Scientist: The target is a DUF3168 domain-containing protein from Desulfovibrionaceae, with this sequence: MLTLASAVDFETALLRTLREDAGLSALVGNKVFPLAIPAGNYLPCVTFQRLGGRPANTLAGPSGLEEIDLLIDAWARDYHEAKAVAKAVRAAMPPSGPWFSAHLIEDQDLYEDGTNYFRVNMEFKVWFLETE

The starting design is a 68-residue minibinder: SRERLRDLKVIFGLLRNAKARTKNPERVLRAVERVLRDYPDEDYAGDPALKRSFEKLRERLRERVAAQ

Here is the predicted structure of the unmutated complex.
């Protein structure tokens, strides 16, 4: 039986990384969600989205090495709080680790008129090696 | 390109860590050989020592696979 401590897929590895990071959890607790913020009062929080499209140099098959395009959003009701959450996300994302490696490609500061939320959108390129 | 060299540095770190931890060195060896095949020499031009590091990693893995 596989244990949850074994990061058998990327999403599990990412959630573990973000939720276990002391700096980020001090700001958002365990409020790291796939895709969308749940209904209710969850700010500040983080959402993530695995984008499709793998480069032709993806090492599919028995090697288990994957290239992943990842969006992470930091959400808050205050601009400086959203920036602080984003900074903590960047610090939590490993440049080289046992689960995956990530580097920031681009970020942008946004304001969502419909909700009055501040958002820092971060795009990462991720290399993930599947567990054996 | 600079982006491809950065990718190679990141991939090397993952594969070196995988070599240190793996119970299946043949799988890690296939990944190293795939990278050496897919990234031509010009991708290493900014850091030629990196290619030598991949080659050393390949040789250590080959030794482990042969010893099985």
């Amino acid at each position: 039986m596989l244990t949850l401590a074994s990061a058998v897929d990327f999403e599990t590895a990412l959630l573990r990384t973000l939720r276990e990071d002391a700096g980020l959890s001090a700001l958002v607790g365990n409020k790291v969600f796939p895709l969308a913020i749940p209904a209710g009062n969850y700010l500040p929080c983080v959402t993530f989205q695995r984008l499709g499209g793998r480069p032709a140099n993806t090492l599919a098959g028995p090697s288990g090495l994957e290239e992943i395009d990842l969006l992470i959003d930091a959400w808050a009701r205050d601009y400086h709080e959203a920036k602080a959450v984003a900074k903590a996300v960047r610090a939590a994302m490993p440049p080289s680790g046992p689960w995956f490696s990530a580097h920031l490609i681009e970020d942008q500061d946004l304001y969502e008129d419909g909700t009055n939320y501040f958002r820092v959108n971060m795009e990462f390129k991720v290399w993930f090696l599947e567990t054996e | 390109s600079r982006e491809r060299l950065r990718d190679l540095k990141v991939i090397f770190g993952l594969l070196r860590n995988a070599k240190a931890r793996t119970k299946n060195p043949e799988r890690v060896l296939r990944a190293v050989e795939r990278v050496l095949r897919d990234y031509p020499d010009e991708d290493y031009a900014g850091d030629p020592a990196l290619k030598r590091s991949f080659e050393k990693l390949r040789e250590r893995l080959r030794e482990r696979v042969a010893a099985q």

Colleague: Structures and outcomes alike are computed rather than measured, with each effect judged by comparing predicted interfaces.

Scientist: What does N24D do, in the loop after the binder's first helix?

Colleague: It is predicted to be tolerated, with no real gain, so the starting design remains the running best. The asparagine rests against target E132. Aspartate keeps that contact and adds a hydrogen bond from its own backbone, but placing two acidic side chains together may offset any benefit.

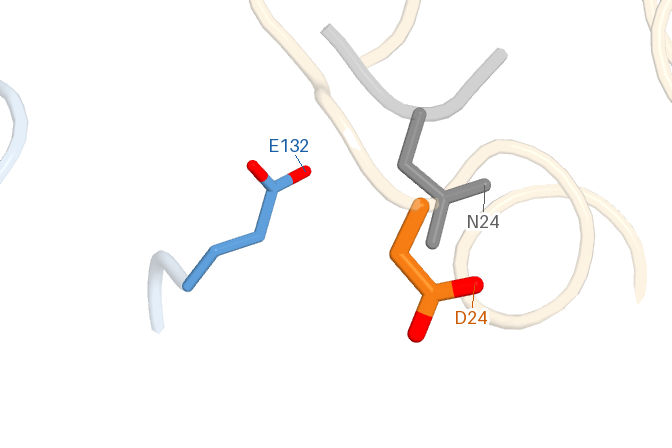
N24D beside target E132, with the old side chain in gray, the new one in orange and the target in blue. Each close-up shows one of several predicted models, with close polar atoms joined by dashes; only those that persist from model to model count as bonds in the text.

Scientist: How about L14T, in the first helix?

Colleague: That variant scores below the running best and is dropped. The leucine lies against target F100, S101 and W127, whereas with threonine the binder cannot be placed reliably. A short, polar side chain probably covers this aromatic patch poorly.

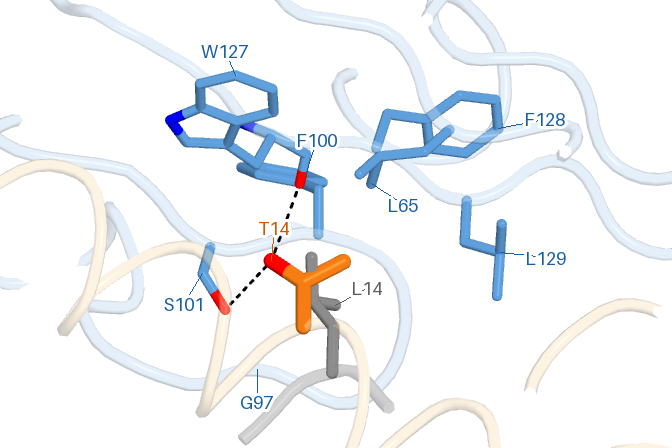
L14T, with target residues including F100, S101 and W127.

Scientist: And L14E, at the same position?

Colleague: It is also a poorer predicted binder, so leucine stays. Again, no dependable binding arrangement emerges. Glutamate is longer than threonine, but it would bring a charge against target F100 and W127. Together, the two variants suggest that this site needs hydrophobic bulk.

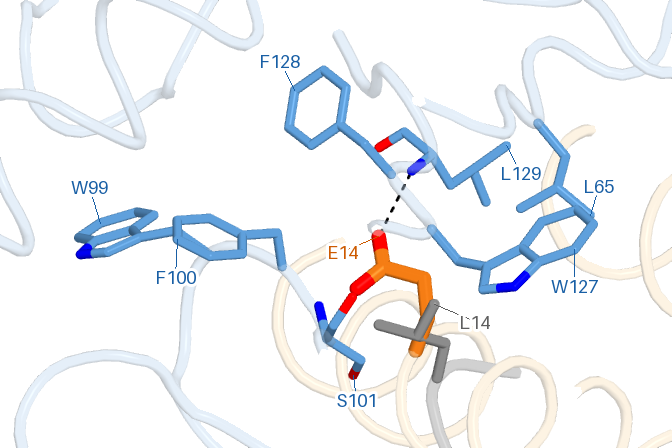
L14E, with target W99, F100, W127 and their neighbors.

Scientist: What happens with R30L, in the second helix?

Colleague: It scores level with the running best and is not kept. Arginine touches target P62, and leucine touches both P62 and S63. The positive charge seems dispensable for leaning against this target loop.

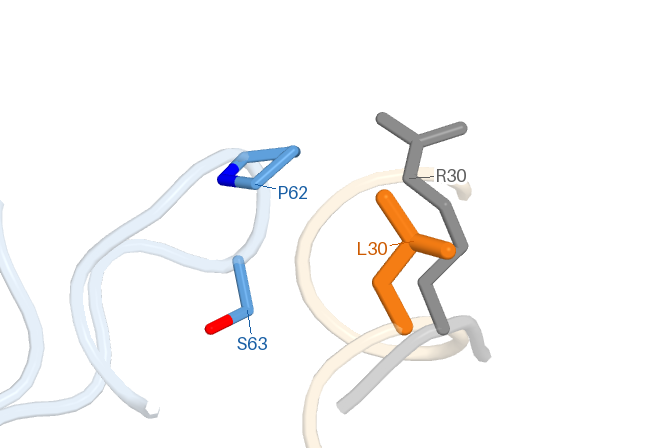
R30L next to target P62 and S63.

Scientist: Suppose V10S in the first helix comes with Y39F and P40S in the loop after the second.

Colleague: That variant scores above the running best and replaces it, carrying all three edits forward. Valine sits against target S101 and W127, while serine instead hydrogen-bonds to S101 through its backbone. Binder N17 also gains a hydrogen bond to the backbone of target G97. In the binder's loop, Y39 only grazes target W127, and F39, P40 and S40 make no lasting contact. That makes V10S a plausible contributor, but the credit cannot be divided among edits made together.

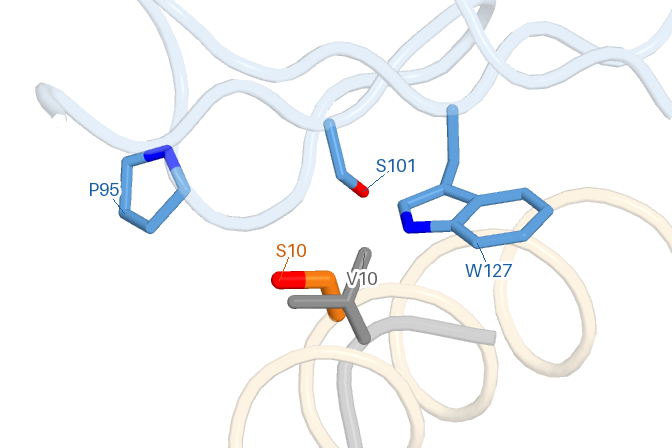
V10S, with target P95, S101 and W127.

Scientist: What about combining E3D, S10D and L14A, all in the first helix?

Colleague: The combination is predicted to be severely damaging and is discarded. Binder E3 has no stable contact to lose, but S10 bonds to target S101, and L14 now nestles among target W99, F100, W127, F128 and L129. The variant has no reliable placement. Shrinking the leucine fits the earlier losses at that position, though the new charge at position 10 could also hurt.

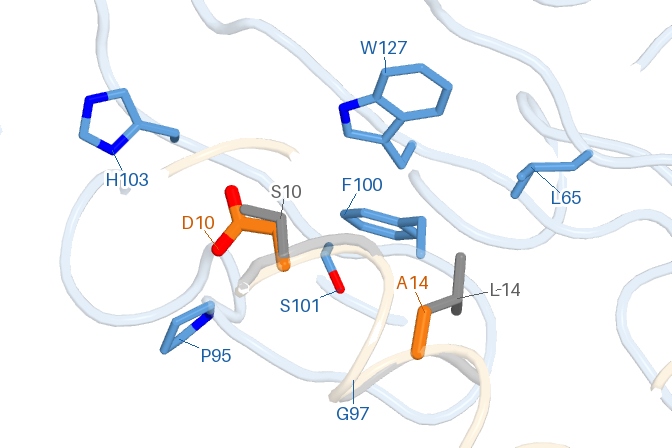
L14A and S10D laid onto the earlier design's pose, near target F100, S101, H103 and W127.

Scientist: How does D7M fare, in the same helix?

Colleague: It scores below the running best, so aspartate stays. Although close to the like-charged target E67, the aspartate forms a salt bridge with target K125 and contacts W127. Methionine touches target H103 and K125 but cannot pair charges. Other contacts shift too: binder S10 trades its bond to target S101 for one to the P95 backbone, and binder N17 loses target G97. The salt bridge may help hold the helix in position.

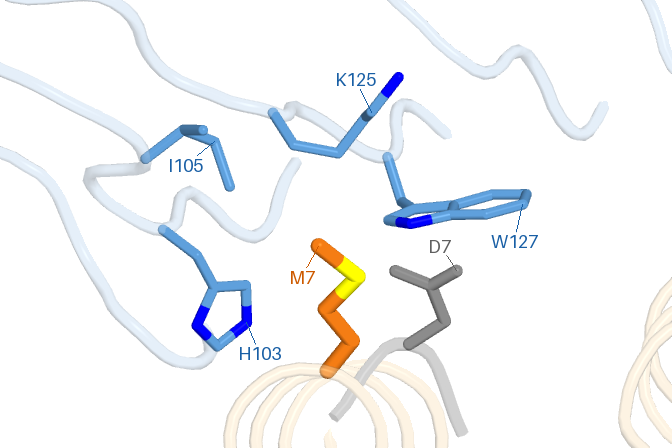
D7M among target H103, I105, K125 and W127.

Scientist: And R27N, in the second helix?

Colleague: It is predicted to be tolerated, leaving the running best unchanged. Arginine hydrogen-bonds to the backbone of target E130 and rests on E132, while the shorter asparagine holds on to neither. Elsewhere, binder D7 gains a hydrogen bond to target W127, and binder S10 loses its bond to target S101. The arginine's contacts appear either minor or replaceable.

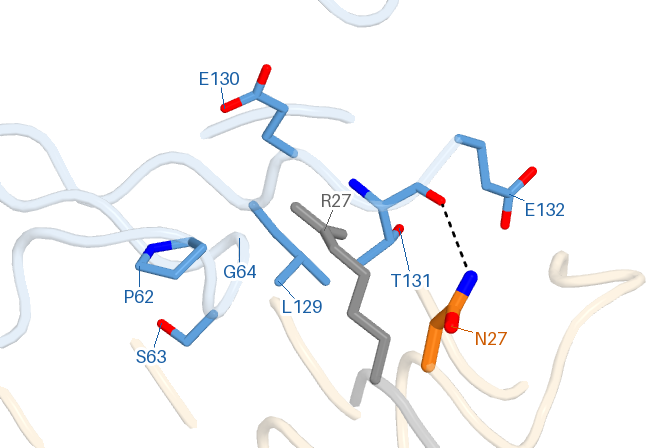
R27N, with target residues including P62, S63, E130 and E132.

Scientist: What comes of A18L, in the first helix?

Colleague: This is a better predicted binder and becomes the running best. Alanine hardly reaches target L129, whereas leucine meets both L129 and L4 of the target. Binder A31 also settles against L129, as binder L14 gives up that contact. The larger nonpolar side chain probably fills space that alanine leaves open, extending the hydrophobic interface by a helical turn.

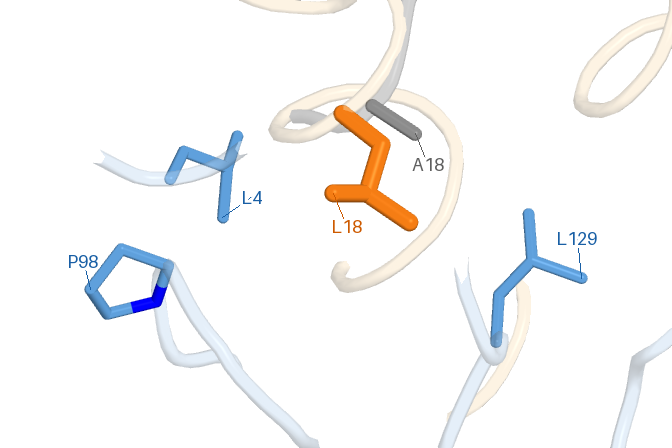
A18L, with target L4, P98 and L129.

Scientist: Back at binder position 10, what does S10P do?

Colleague: It is predicted to be damaging and is not kept. In the running best, serine now hydrogen-bonds to target H103, alongside its backbone bond to S101. Proline preserves only the backbone bond. Losing the hydroxyl may explain the result, and proline also tends to distort a helix.

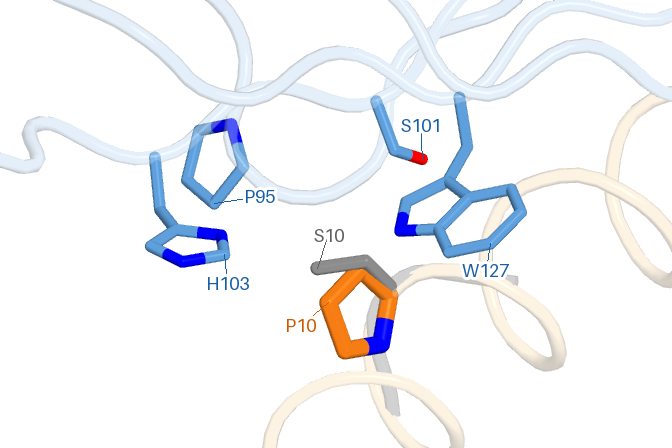
S10P near target P95, S101, H103 and W127.

Scientist: And S10L?

Colleague: That scores below the running best as well, so serine remains. Leucine keeps the backbone bond and presses against target P95, S101, A102, H103 and W127, yet loses the hydrogen bond to H103. More contact is not necessarily better: this spot seems to suit a small polar side chain.

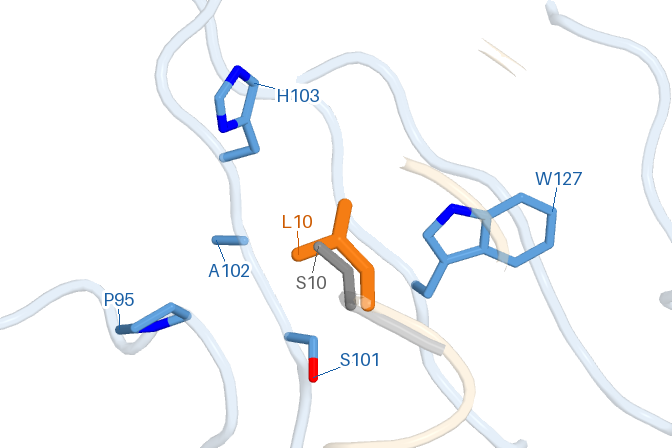
S10L among target P95, S101, A102, H103 and W127.

Scientist: How does L18M compare, further along that helix?

Colleague: It scores about the same, and leucine is retained. Methionine keeps the contact with target L129 but not the one with target L4. This suggests that reaching L129 with a sizable nonpolar group matters more than the group's exact shape.

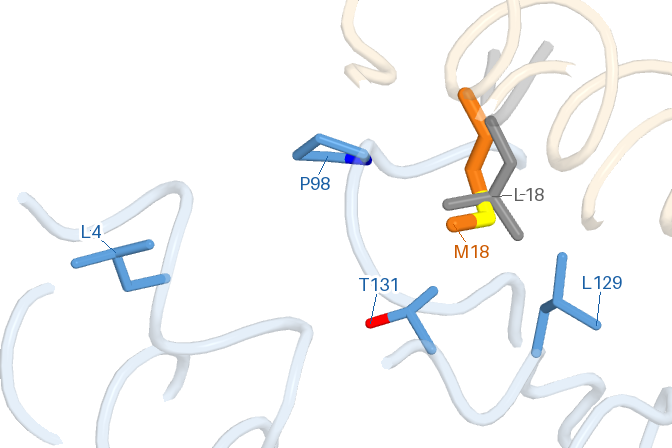
L18M, with target L4, P98, L129 and T131.

Scientist: What about R37L, in the second helix?

Colleague: The edit is predicted to be neutral and is not adopted. Arginine only brushes target T58 and L59, and leucine has no persistent contact, so there is apparently little to lose or gain.

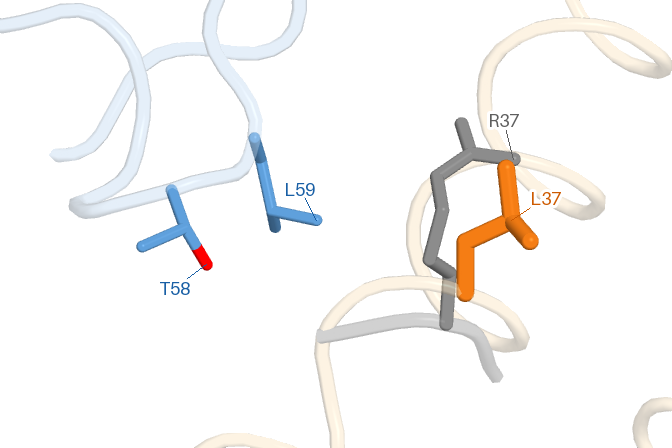
R37L, with target T58 and L59.

Scientist: Suppose R21G in the first helix is combined with R34L and R37Q in the second.

Colleague: The result is a poorer predicted binder, and none of the edits is kept. Glycine gives up the contacts of binder R21 with target L4 and P98. Binder R34 lies against target A56 and N57 and hydrogen-bonds to the N57 backbone, while leucine touches T58 and S63 instead. Binder Q37 makes no lasting contact. Lost packing, the lost bond or glycine's weak helix-forming tendency could each contribute.

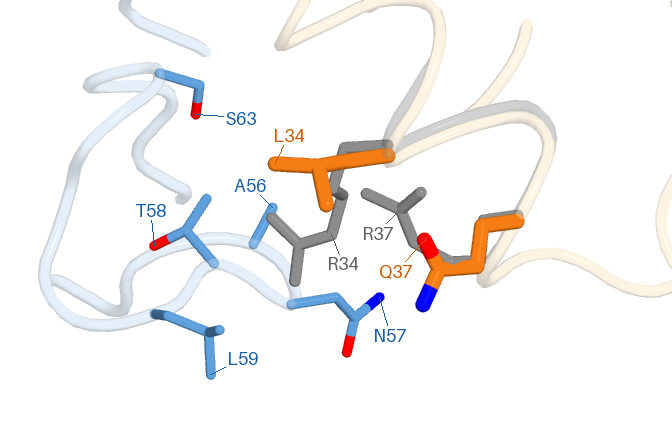
R34L and R37Q, with target A56, N57, T58, L59 and S63.

Scientist: What does R34E do by itself?

Colleague: It is predicted to be advantageous, and this variant takes over as the running best. Where arginine engages target A56 and N57, glutamate lies against G61 and S63 and hydrogen-bonds to S63. Binder R30 also gains contact with S63, and binder L18 with target T131, though binder R27 leaves target E132. No salt bridge appears, so the benefit may come from the carboxylate accepting a well-placed hydrogen bond from this loop.

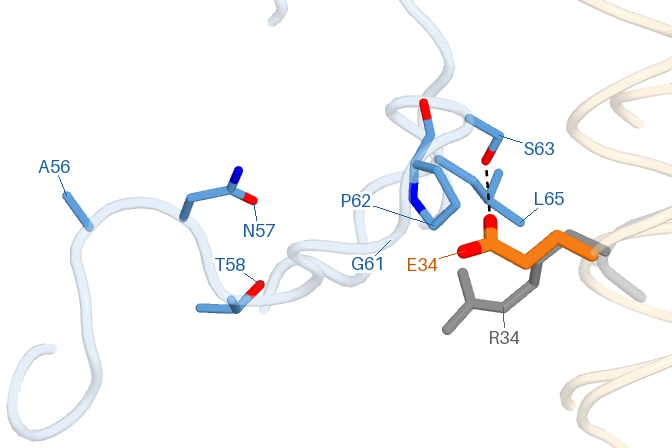
R34E, with target residues including A56, N57, G61 and S63.

Scientist: How do E3D, L14R and R21Y fare together in the first helix?

Colleague: They score far below the running best and are rejected. Beforehand, binder E3 just skims target K125, binder L14 sits against target F100, W127 and F128, and binder R21 covers target P98 and W99. Afterwards, the binder's position is too uncertain to read contacts from. A charge in the leucine's aromatic site is a likely cause, consistent with every other replacement there, but this variant does not isolate it.

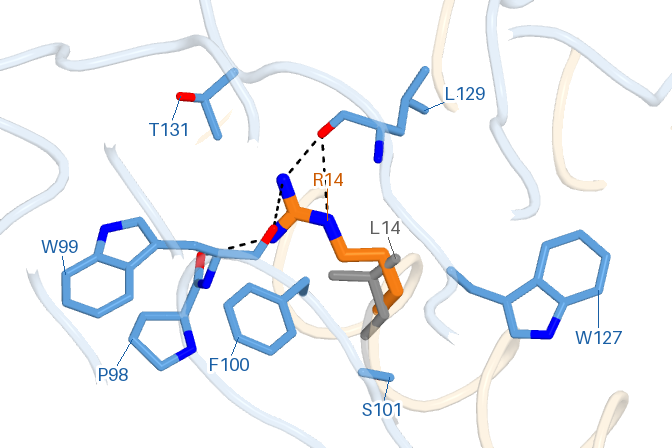
L14R, with target F100, W127, L129 and nearby residues.

Scientist: And E34N, in the second helix?

Colleague: It is a poorer predicted binder, so glutamate stays. Asparagine touches target L59 instead of G61 and S63, and the hydrogen bond to S63 disappears, as does one between binder N17 and target S96. Polarity alone seems insufficient here, and glutamate's reach, its charge or both may matter.

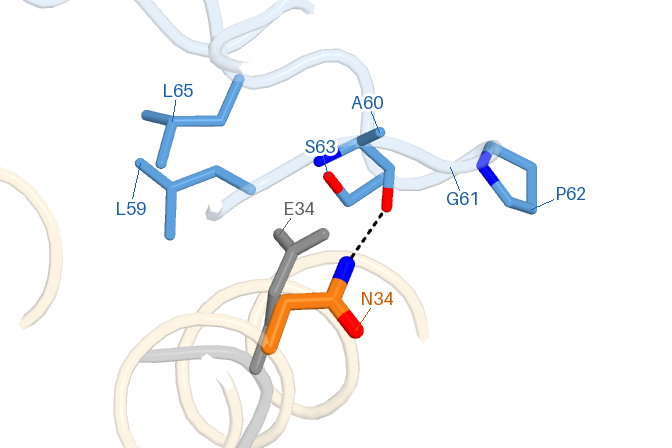
E34N, with target residues including L59, G61 and S63.

Scientist: What happens with R21I, in the first helix?

Colleague: It scores on a par with the running best and is not carried forward. Isoleucine rests on target P98 and W99 just as arginine does, which suggests that arginine serves mainly as a packing surface. Binder G13 and N17 lose hydrogen bonds to the target's S96 and G97 stretch. Possibly in compensation, binder L14 gains a backbone bond with S96, and binder N17 and L18 meet P98.

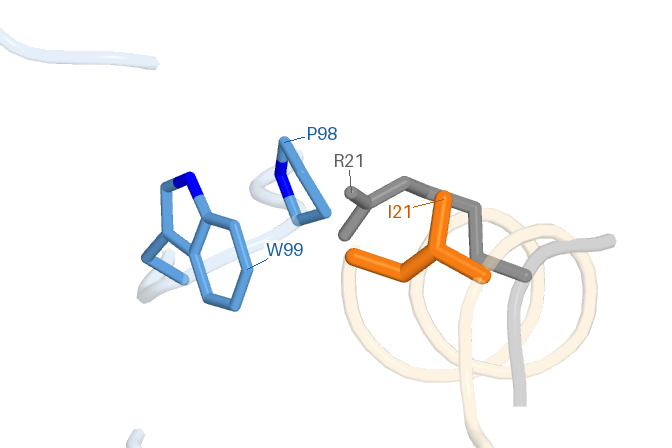
R21I beside target P98 and W99.

Scientist: What about R16K, D38E and R60Q, in the first, second and fourth helices respectively?

Colleague: Together they are predicted to be tolerated, and the running best stands. Binder E38 reaches target L59, where aspartate has no regular partner. Binder K16 loses arginine's faint touch on target S96, and binder position 60 has no stable contact either way. Binder L18 also loses target T131. These peripheral changes seem to add up to little.

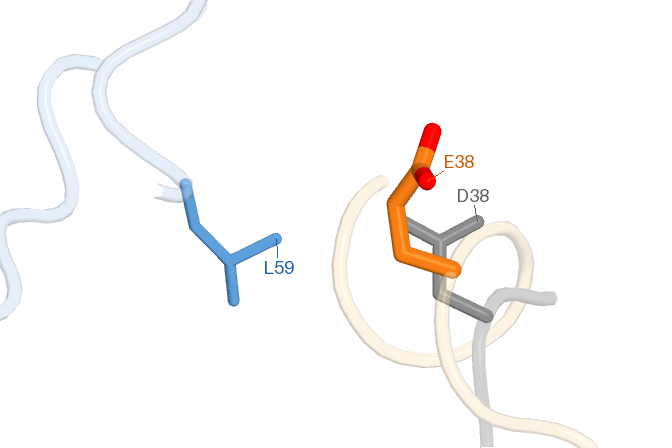
D38E next to target L59.

Scientist: Which design comes out best overall?

Colleague: The one carrying V10S, A18L, R34E, Y39F and P40S. It is a far better predicted binder than the starting design, and its interface is modelled with confidence: SRERLRDLKSIFGLLRNLKARTKNPERVLRAVEEVLRDFSDEDYAGDPALKRSFEKLRERLRERVAAQ

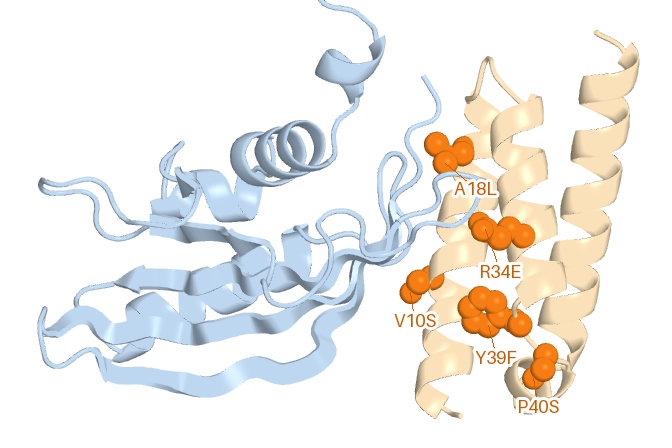
The whole final complex, with the target in pale blue, the binder in pale orange and side chains that differ from the start as orange spheres.

Scientist: So what does this target want from a binder?

Colleague: The predictions favor a helix that lays hydrophobic side chains on the target's aromatic and aliphatic patch. That means leucine at binder position 14, against target F100, W127 and F128, and leucine or methionine at 18, reaching target L129.

Around that core, they favor well-placed polar groups: aspartate at binder position 7 to pair with target K125, a small serine at 10 to bond with target H103, and glutamate at 34 to reach target S63 from the second helix. Position 21 can cover target P98 and W99 with either arginine or isoleucine, and binder positions 24, 27, 30 and 37 tolerate the single edits tried.

They argue against small or charged residues at 14, proline or a bulky leucine at 10, trading the salt bridge at 7 for nonpolar contact, and shortening the glutamate at 34 to a neutral asparagine.